The target is the mRNA interferase RelE/StbE from Hyphomicrobiales.

Target sequence: MKTVTYTSAALADLAKHRNRAAKIMDKVERYAADGLGNVKQLTGSPAKRLRVGDFRVIFEETATTITVSRIAPRGGIYD

Starting nanobody binder, numbered sequentially: DVQLQASGGGSVQAGGSLRLSCVASQNIVETMPMGWYRQVPGSQRERVALILQVFIDYAGSVEGRFTISRDNAKNSIYLQMNNLKPEDSAVYYCRASIRGKYWGQGTQVTVSS

Predicted structure:
Amino acid sequence: MKTVTYTSAALADLAKHRNRAAKIMDKVERYAADGLGNVKQLTGSPAKRLRVGDFRVIFEETATTITVSRIAPRGGIYD
Amino acid sequence: DVQLQASGGGSVQAGGSLRLSCVASQNIVETMPMGWYRQVPGSQRERVALILQVFIDYAGSVEGRFTISRDNAKNSIYLQMNNLKPEDSAVYYCRASIRGKYWGQGTQVTVSS
């Protein structure tokens, strides 16, 4: 399982959507464990996005780590 | 595998306080989501508190009465439970990560009216 970390911006984003935070963390951990999830690489960026319901989780991934940088509602620039 | 040790349960009268502790075997408390859960016989476990670094969330039924905290140096999380009610009686468990399979041993909290 890759090590998951959240930036301060991502933690602030989670706090804006407290009722969805556990579900978002669950889907990030699933992806970190087995690579399952709706993931695309963002155009012109090393960042990827994971779809979780109405939210997009923006992260960068190495062989051993996942760093979540933003969590945003769908329909934004991360769609 | 991560090992978790929950303690601090006991019996108390309604309105009283208890403090639960959970010690992790590895230095994971700083970086992983950590949670307190409780279970009444015949029911599923429910999450009452969640902490991830500065992010904290509570179940509505305990908000304002329970406080989750952490001590990274001791690899520990805590649950301060104030103004306890009989409906808070349950076995309390700590859990590392949202998907983690290790719940730690439970500690019984009994609140008498």

Every structure and every change in binding below is a computed prediction, unconfirmed by measurement.

## Step 1

Would the L52A, S97D variant outcompete the starting design for the target?

No, it is predicted to lose badly, and no reliable pose emerges. Binder Leu52 in CDR2 rests against target Tyr6, Leu11 and Met25, and Ser97 in CDR3 hydrogen-bonds to target Glu29. Alanine probably leaves a hydrophobic gap, while aspartate would face a like charge.

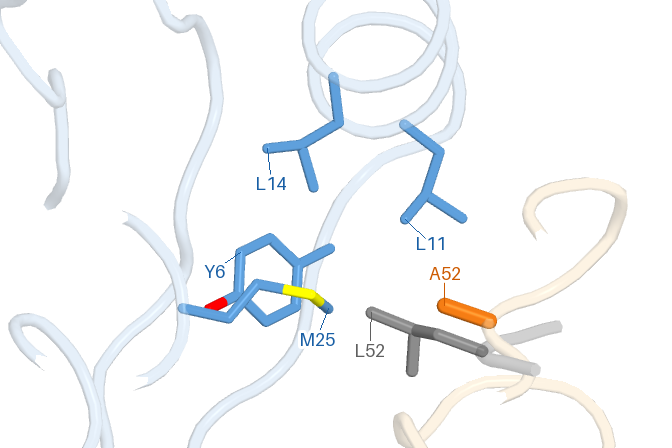
L52A near target Tyr6, Leu11 and Met25, with old side chains gray, new ones orange and target residues blue. These views use one predicted model apiece and draw its polar contacts as dashes; the discussion ignores those that don't recur across predictions.

## Step 2

If P33M and I98N were the only differences from the running best, would binding remain the same?

No, it is predicted to drop sharply. Binder Pro33 in CDR1 and Ile98 in CDR3 both lie against target Met25. The variant has no dependable pose, perhaps because methionine loosens CDR1 or polar asparagine covers Met25 poorly.

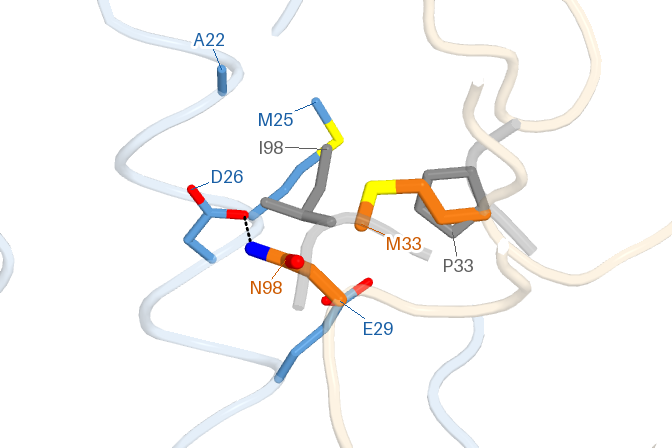
P33M and I98N near target Met25, Asp26 and Glu29.

## Step 3

Do L52F, V54I and F55Y improve binding, or are they a liability?

They are a large predicted liability. Binder Val54 only grazes target Leu11, but Leu52 is well engaged and Phe55 spans target Leu14, Ala15, Arg18, Ala21 and Met25. All three CDR2 side chains grow, so crowding is possible, though the pose is too uncertain to tell.

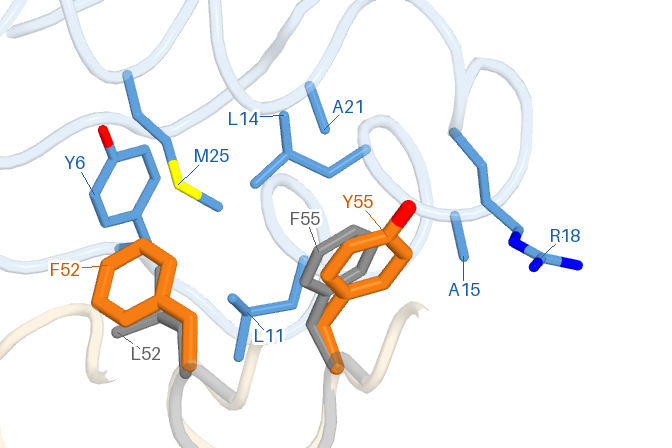
L52F and F55Y, laid onto the earlier pose, near target Tyr6, Leu14 and Met25.

## Step 4

What verdict would you give L50M, F55Y and R99N for binding the target?

Unfavorable; predicted binding falls steeply, with no trustworthy pose. Binder Leu50 in CDR2 touches target Met25, and Arg99 in CDR3 forms a salt bridge with target Asp26. Neutral asparagine cannot keep that bridge, although the changes to Leu50 and Phe55 may contribute too.

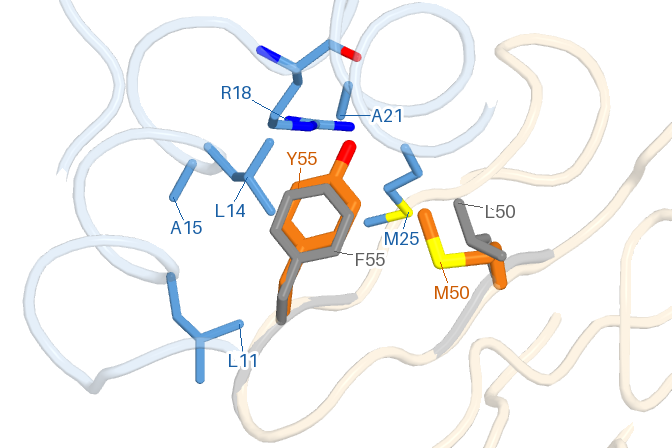
L50M and F55Y, laid onto the earlier pose, near target Leu14, Arg18 and Met25.

## Step 5

Would the V54S, D57N, I98L variant outcompete the running best?

Yes, the prediction says it would. Binder Leu98 keeps isoleucine's contacts with target Met25 and Asp26 and its backbone hydrogen bond to Glu29, and also reaches Ala22. Leucine's branching may fit this helix better.

Binder Asn57 hydrogen-bonds to the backbone of target Arg18, where aspartate simply rested on that residue. Ser54 still only brushes target Leu11, but neighboring Gln53 gains packing and a hydrogen bond with target Tyr6. The three substitutions share the credit and are carried forward.

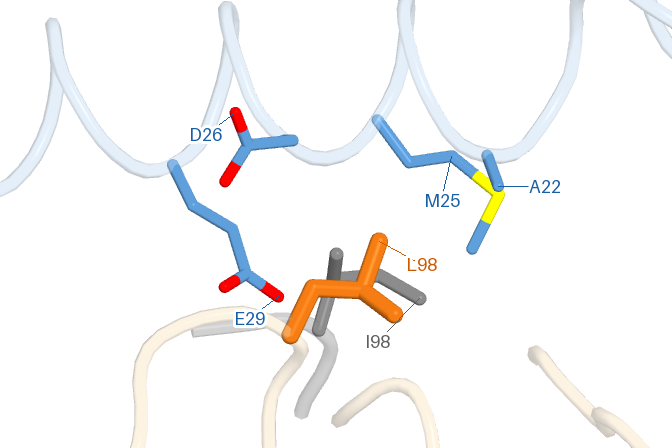
I98L near target Ala22, Met25, Asp26 and Glu29.

## Step 6

With N57H, L98Y and R99P as the only differences, would binding stay the same?

No, a large decrease is predicted, and the binder cannot be placed with confidence. Binder Pro99 has neither arginine's charge for target Asp26 nor a backbone NH. Tyr98 may be too bulky for leucine's place, and His57 may forfeit the hydrogen bond to target Arg18.

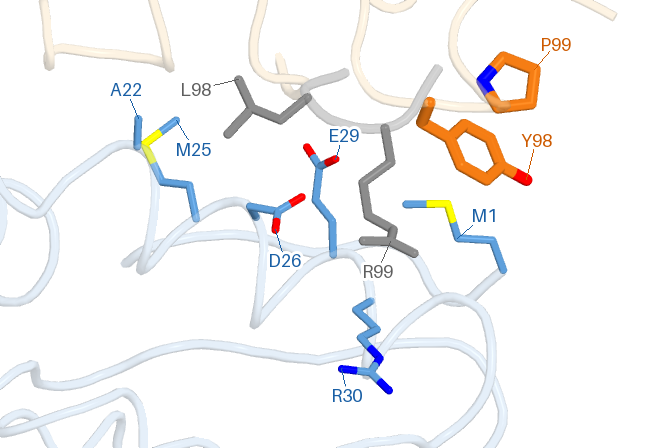
L98Y and R99P, laid onto the earlier pose, near target Met25, Asp26 and Glu29.

## Step 7

Are S54V, S97L and R99H an improvement or a liability?

A serious liability, by prediction, with no credible pose. Val54 merely restores the binder's starting residue, so suspicion falls on CDR3. Leu97 lacks serine's hydroxyl for target Glu29, and the shorter, mostly neutral His99 is a poor stand-in for arginine opposite target Asp26.

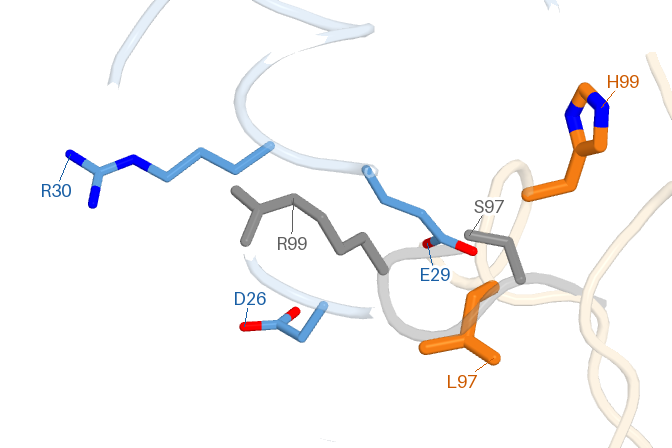
S97L and R99H, laid onto the earlier pose, near target Asp26, Glu29 and Arg30.

## Step 8

How would you judge N57Q and L98Y?

Unfavorable; modelled binding goes far down. Binder Gln57 keeps the hydrogen bond to target Arg18, but Tyr98 leaves the site on target Ala22, Met25 and Asp26 and just grazes Met1. The pose shifts, and binder Arg99 loses its bonds to target Asp26 and Glu29. This suggests the ring does not fit where leucine does.

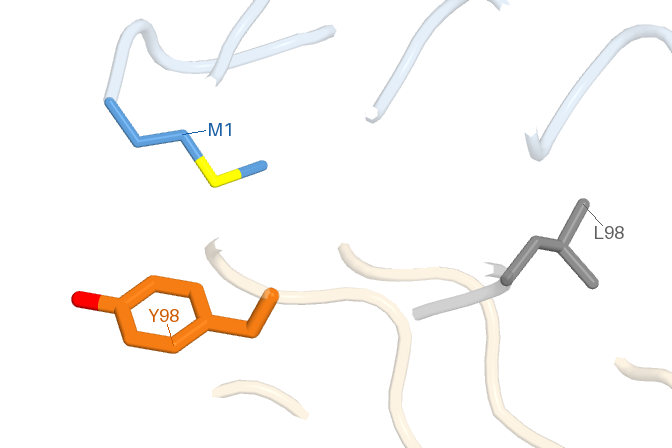
L98Y near target Met1, with the old binder laid onto the new pose.

## Step 9

Would the T31N, N57D variant outcompete the running best?

Yes, it is expected to. Restoring binder Asp57 trades a backbone hydrogen bond for a salt bridge with the positively charged target Arg18. In CDR1, Asn31 skims target Val4 and Thr5, where threonine skimmed only Val4. The charge pair is the likelier cause, though it is not tested alone. Both substitutions are kept.

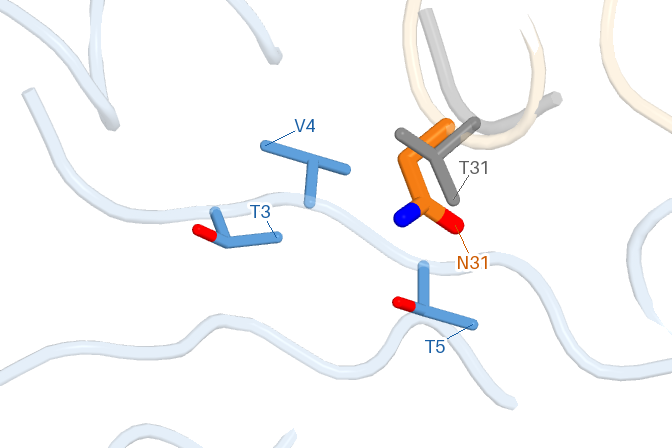
T31N near target Thr3, Val4 and Thr5.

## Step 10

If M34V and F55Y were the only differences, would binding remain the same?

Yes, predicted binding is about the same. Binder position 34 in CDR1 makes no lasting target contact either way. Tyr55 covers the same target residues as phenylalanine, although binder Leu50 slips off target Met25. Tyrosine thus seems tolerated, and is unlikely to explain steps 3 and 4 alone. The running best stands.

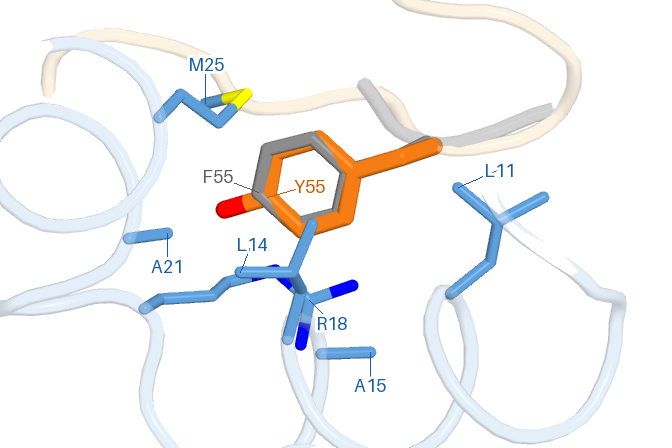
F55Y near target Leu14, Ala15, Arg18, Ala21 and Met25.

## Step 11

Do I56T, S97G and L98P help binding, or are they a liability?

They are a predicted liability. Binder Thr56 in CDR2 keeps the backbone hydrogen bond to target Arg18, but Gly97 gives up the bond to target Glu29. Pro98 loses target Ala22, Met25 and the backbone bond to Glu29, and binder Arg99 loses its salt bridge. Proline plausibly distorts the loop.

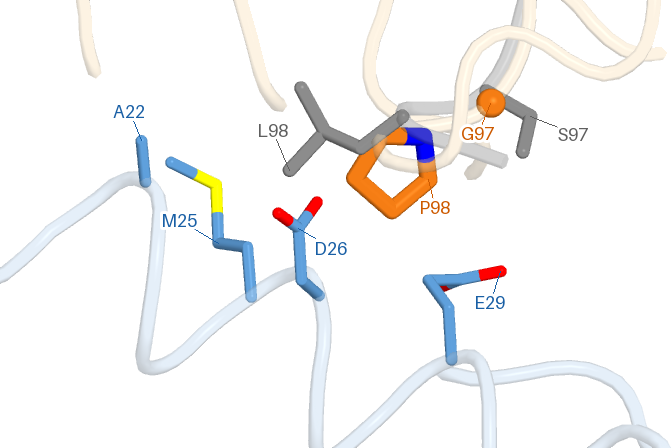
S97G and L98P near target Met25, Asp26 and Glu29.

## Step 12

What verdict do D57N and L98R deserve?

Unfavorable; computed binding goes down. Binder Asn57 still touches target Arg18 but cannot form the salt bridge, and Arg98 leaves leucine's largely hydrophobic site for target Met1. Binder Arg95 takes over target Asp26 from Arg99, which apparently does not make up for these losses.

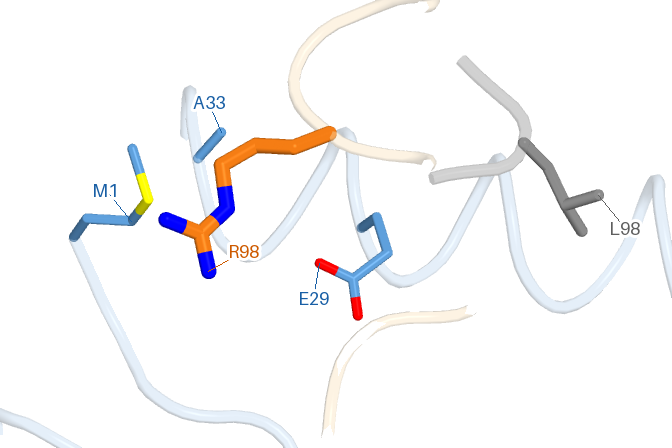
L98R near target Met1, Glu29 and Ala33, with the old binder laid onto the new pose.

## Step 13

Would the L50F, D57Y, R99Y variant outcompete the running best?

No, it is predicted to lose by a wide margin. Binder Phe50 adds target Ala22 to its Met25 contact, but Tyr57 and Tyr99 merely lean on target Arg18 and Glu29. Both salt bridges are gone, and aromatic packing seems a poor replacement.

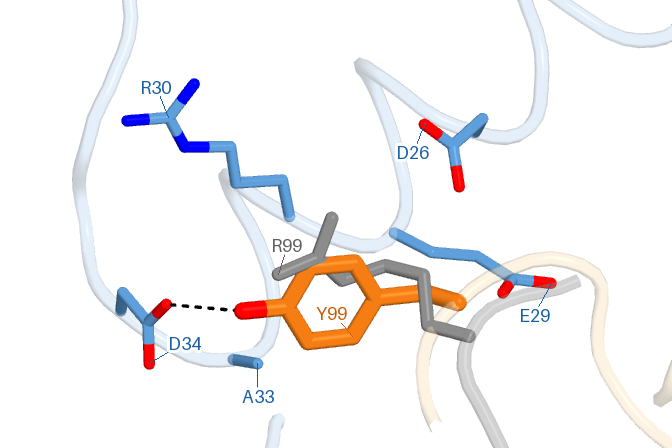
R99Y near target Asp26, Glu29 and Arg30.

## Step 14

With only L52S, S54D and L98I changed, would binding hold steady?

No, it is expected to fall heavily, and no convincing pose is found. Small, polar Ser52 probably cannot fill the binder's place against target Tyr6 and Met25, and Asp54 puts a charge near target Leu11. Ile98 was compatible with the starting pose, making it a weaker suspect.

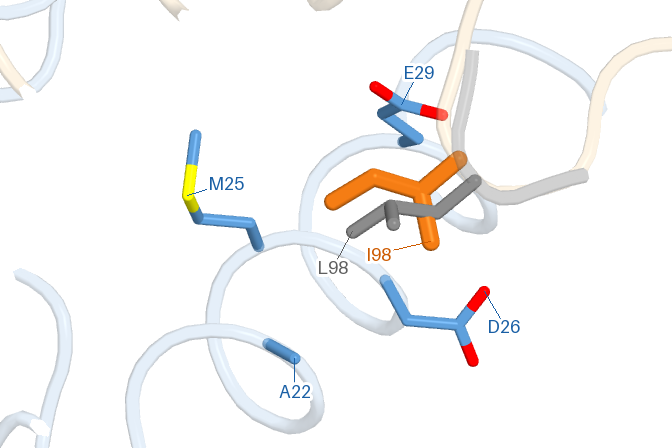
L98I near target Ala22, Met25, Asp26 and Glu29.

## Step 15

Are L50G, S54N and F55S a gain or a liability?

A major predicted liability, leaving the pose unresolved. Binder position 54 is peripheral, but Gly50 removes a side chain from target Met25, and Ser55 removes the ring spanning target Leu14 to Met25. Lost hydrophobic burial is the likely reason.

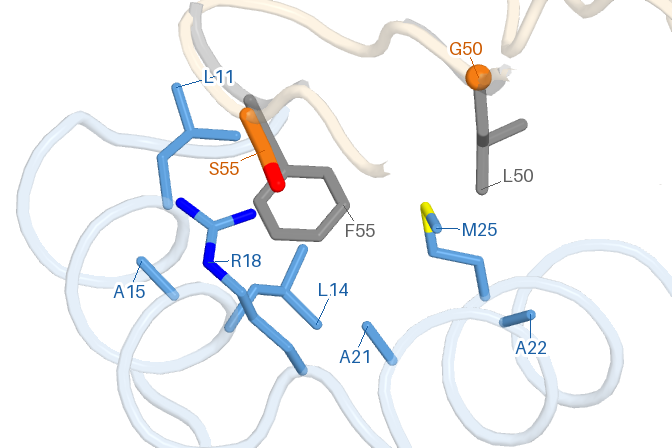
L50G and F55S, laid onto the earlier pose, near target Leu14, Arg18 and Met25.

## Step 16

What verdict would you give M32R, I56T and S97G?

Favorable; predicted binding goes up. Binder Met32 in CDR1 has no lasting contact, whereas Arg32 lies against target Met1 and forms a salt bridge with Glu29. Binder Asn31 settles on target Thr3, and Thr56 keeps the backbone bond to target Arg18. Binder positions 97 and 98 both lose hydrogen bonds to target Glu29.

I56T and S97G also appear in step 11, with L98P instead of M32R. This suggests that Arg32 helps, Pro98 hurts, or both. All three substitutions are carried forward.

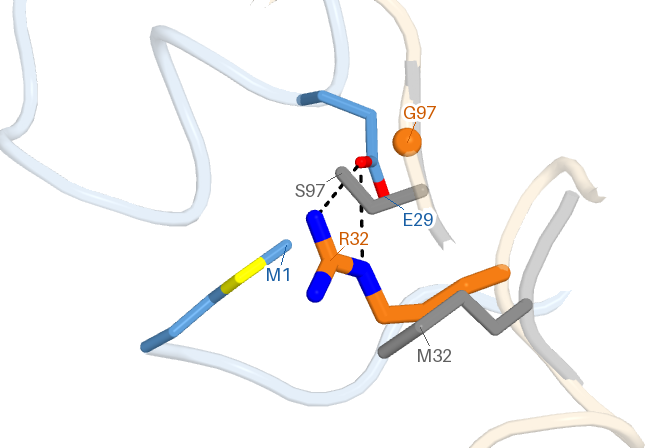
M32R and S97G near target Met1 and Glu29.

## Step 17

Would the P33A, D57E, R99Q variant outcompete the running best?

No, the prediction has it losing. Binder Ala33 drops proline's contacts with target Met25 and Glu29. Glu57 keeps the charge but hardly reaches target Arg18, suggesting that length matters. Gln99 hydrogen-bonds to target Asp26 and Glu29 and avoids arginine's like-charge neighbors, target Lys27 and Arg30, but gives up the salt bridge.

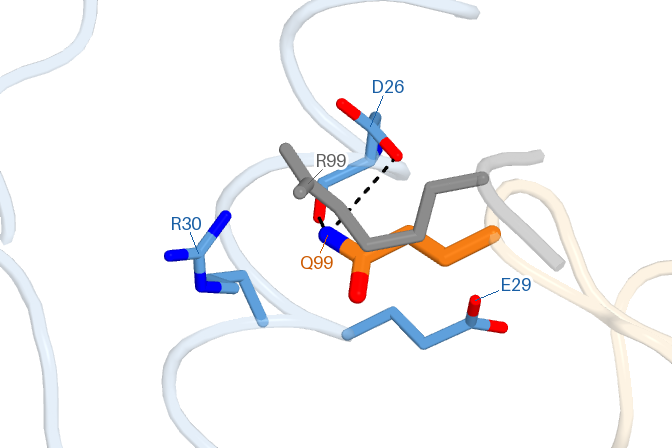
R99Q near target Asp26, Glu29 and Arg30.

## Step 18

If L52A, S54Y and L98F were the only differences, would binding remain the same?

No, a large drop is predicted, without a reliable pose. Binder Ala52 probably underfills the space at target Tyr6 and Met25, while Phe98 may overfill leucine's site on the helix. Tyr54 adds bulk near target Leu11, with unknown effect.

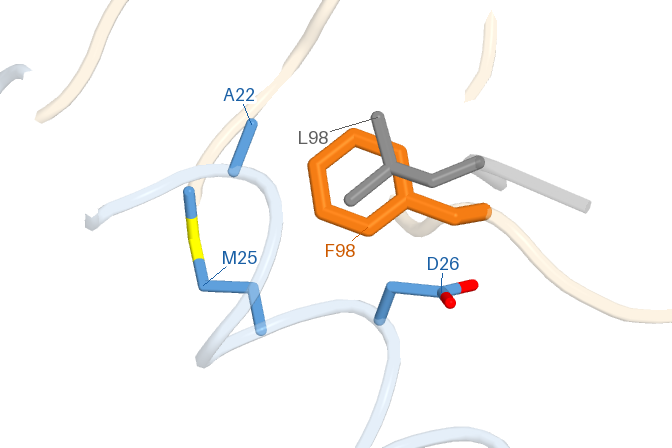
L98F near target Ala22, Met25 and Asp26.

## Step 19

Do N31R, L52P and L98I improve binding, or are they a liability?

They are a large predicted liability, and the pose is uncertain. Binder Pro52 would lose leucine's reach toward target Tyr6 and Met25 and could bend CDR2. Arg31 may disturb the contact with target Thr3, and Ile98 may lose target Ala22.

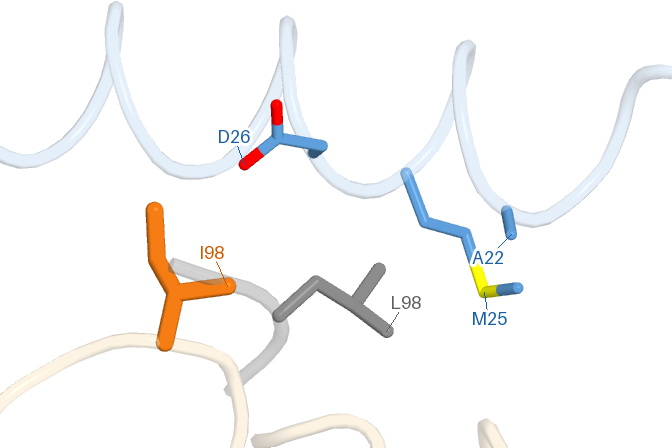
L98I, laid onto the earlier pose, near target Ala22, Met25 and Asp26.

## What this target wants

The overall best design comes from step 16 and carries T31N, M32R, V54S, I56T, S97G and I98L. It is predicted to bind far better than the start, with a confidently modelled interface.

Final sequence: DVQLQASGGGSVQAGGSLRLSCVASQNIVENRPMGWYRQVPGSQRERVALILQSFTDYAGSVEGRFTISRDNAKNSIYLQMNNLKPEDSAVYYCRAGLRGKYWGQGTQVTVSS

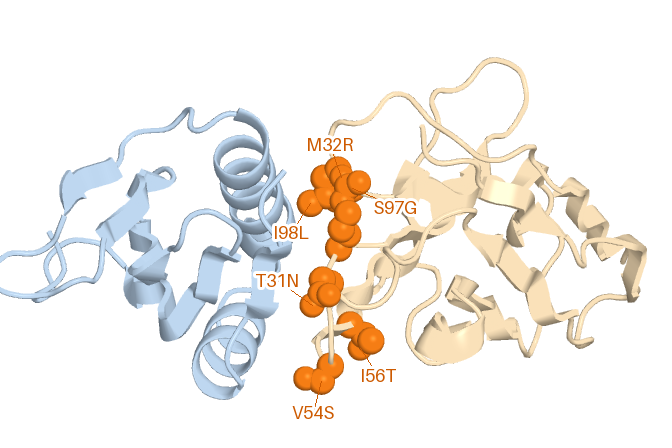
The final complex, with the target pale blue, the binder pale orange and side chains that differ from the start as orange spheres.

The predictions favor a hydrophobic center on target Met25, built from binder Pro33, Leu50, Leu52, Phe55 and Leu98. Position 55 appears to accept phenylalanine or tyrosine, while leucine fares best at 52 and 98.

Around that center, they favor three salt bridges: binder Asp57 to target Arg18, Arg99 to target Asp26, and Arg32 to target Glu29. Binder Gln53 and Thr56 add backbone-mediated hydrogen bonds to target Tyr6 and Arg18. Small residues suffice at 54 and 97.

They disfavor shrinking the hydrophobic side chains, placing an aromatic ring, proline or arginine at 98, and replacing Arg99. Because the substitutions always come in groups, these preferences for single positions remain inferences.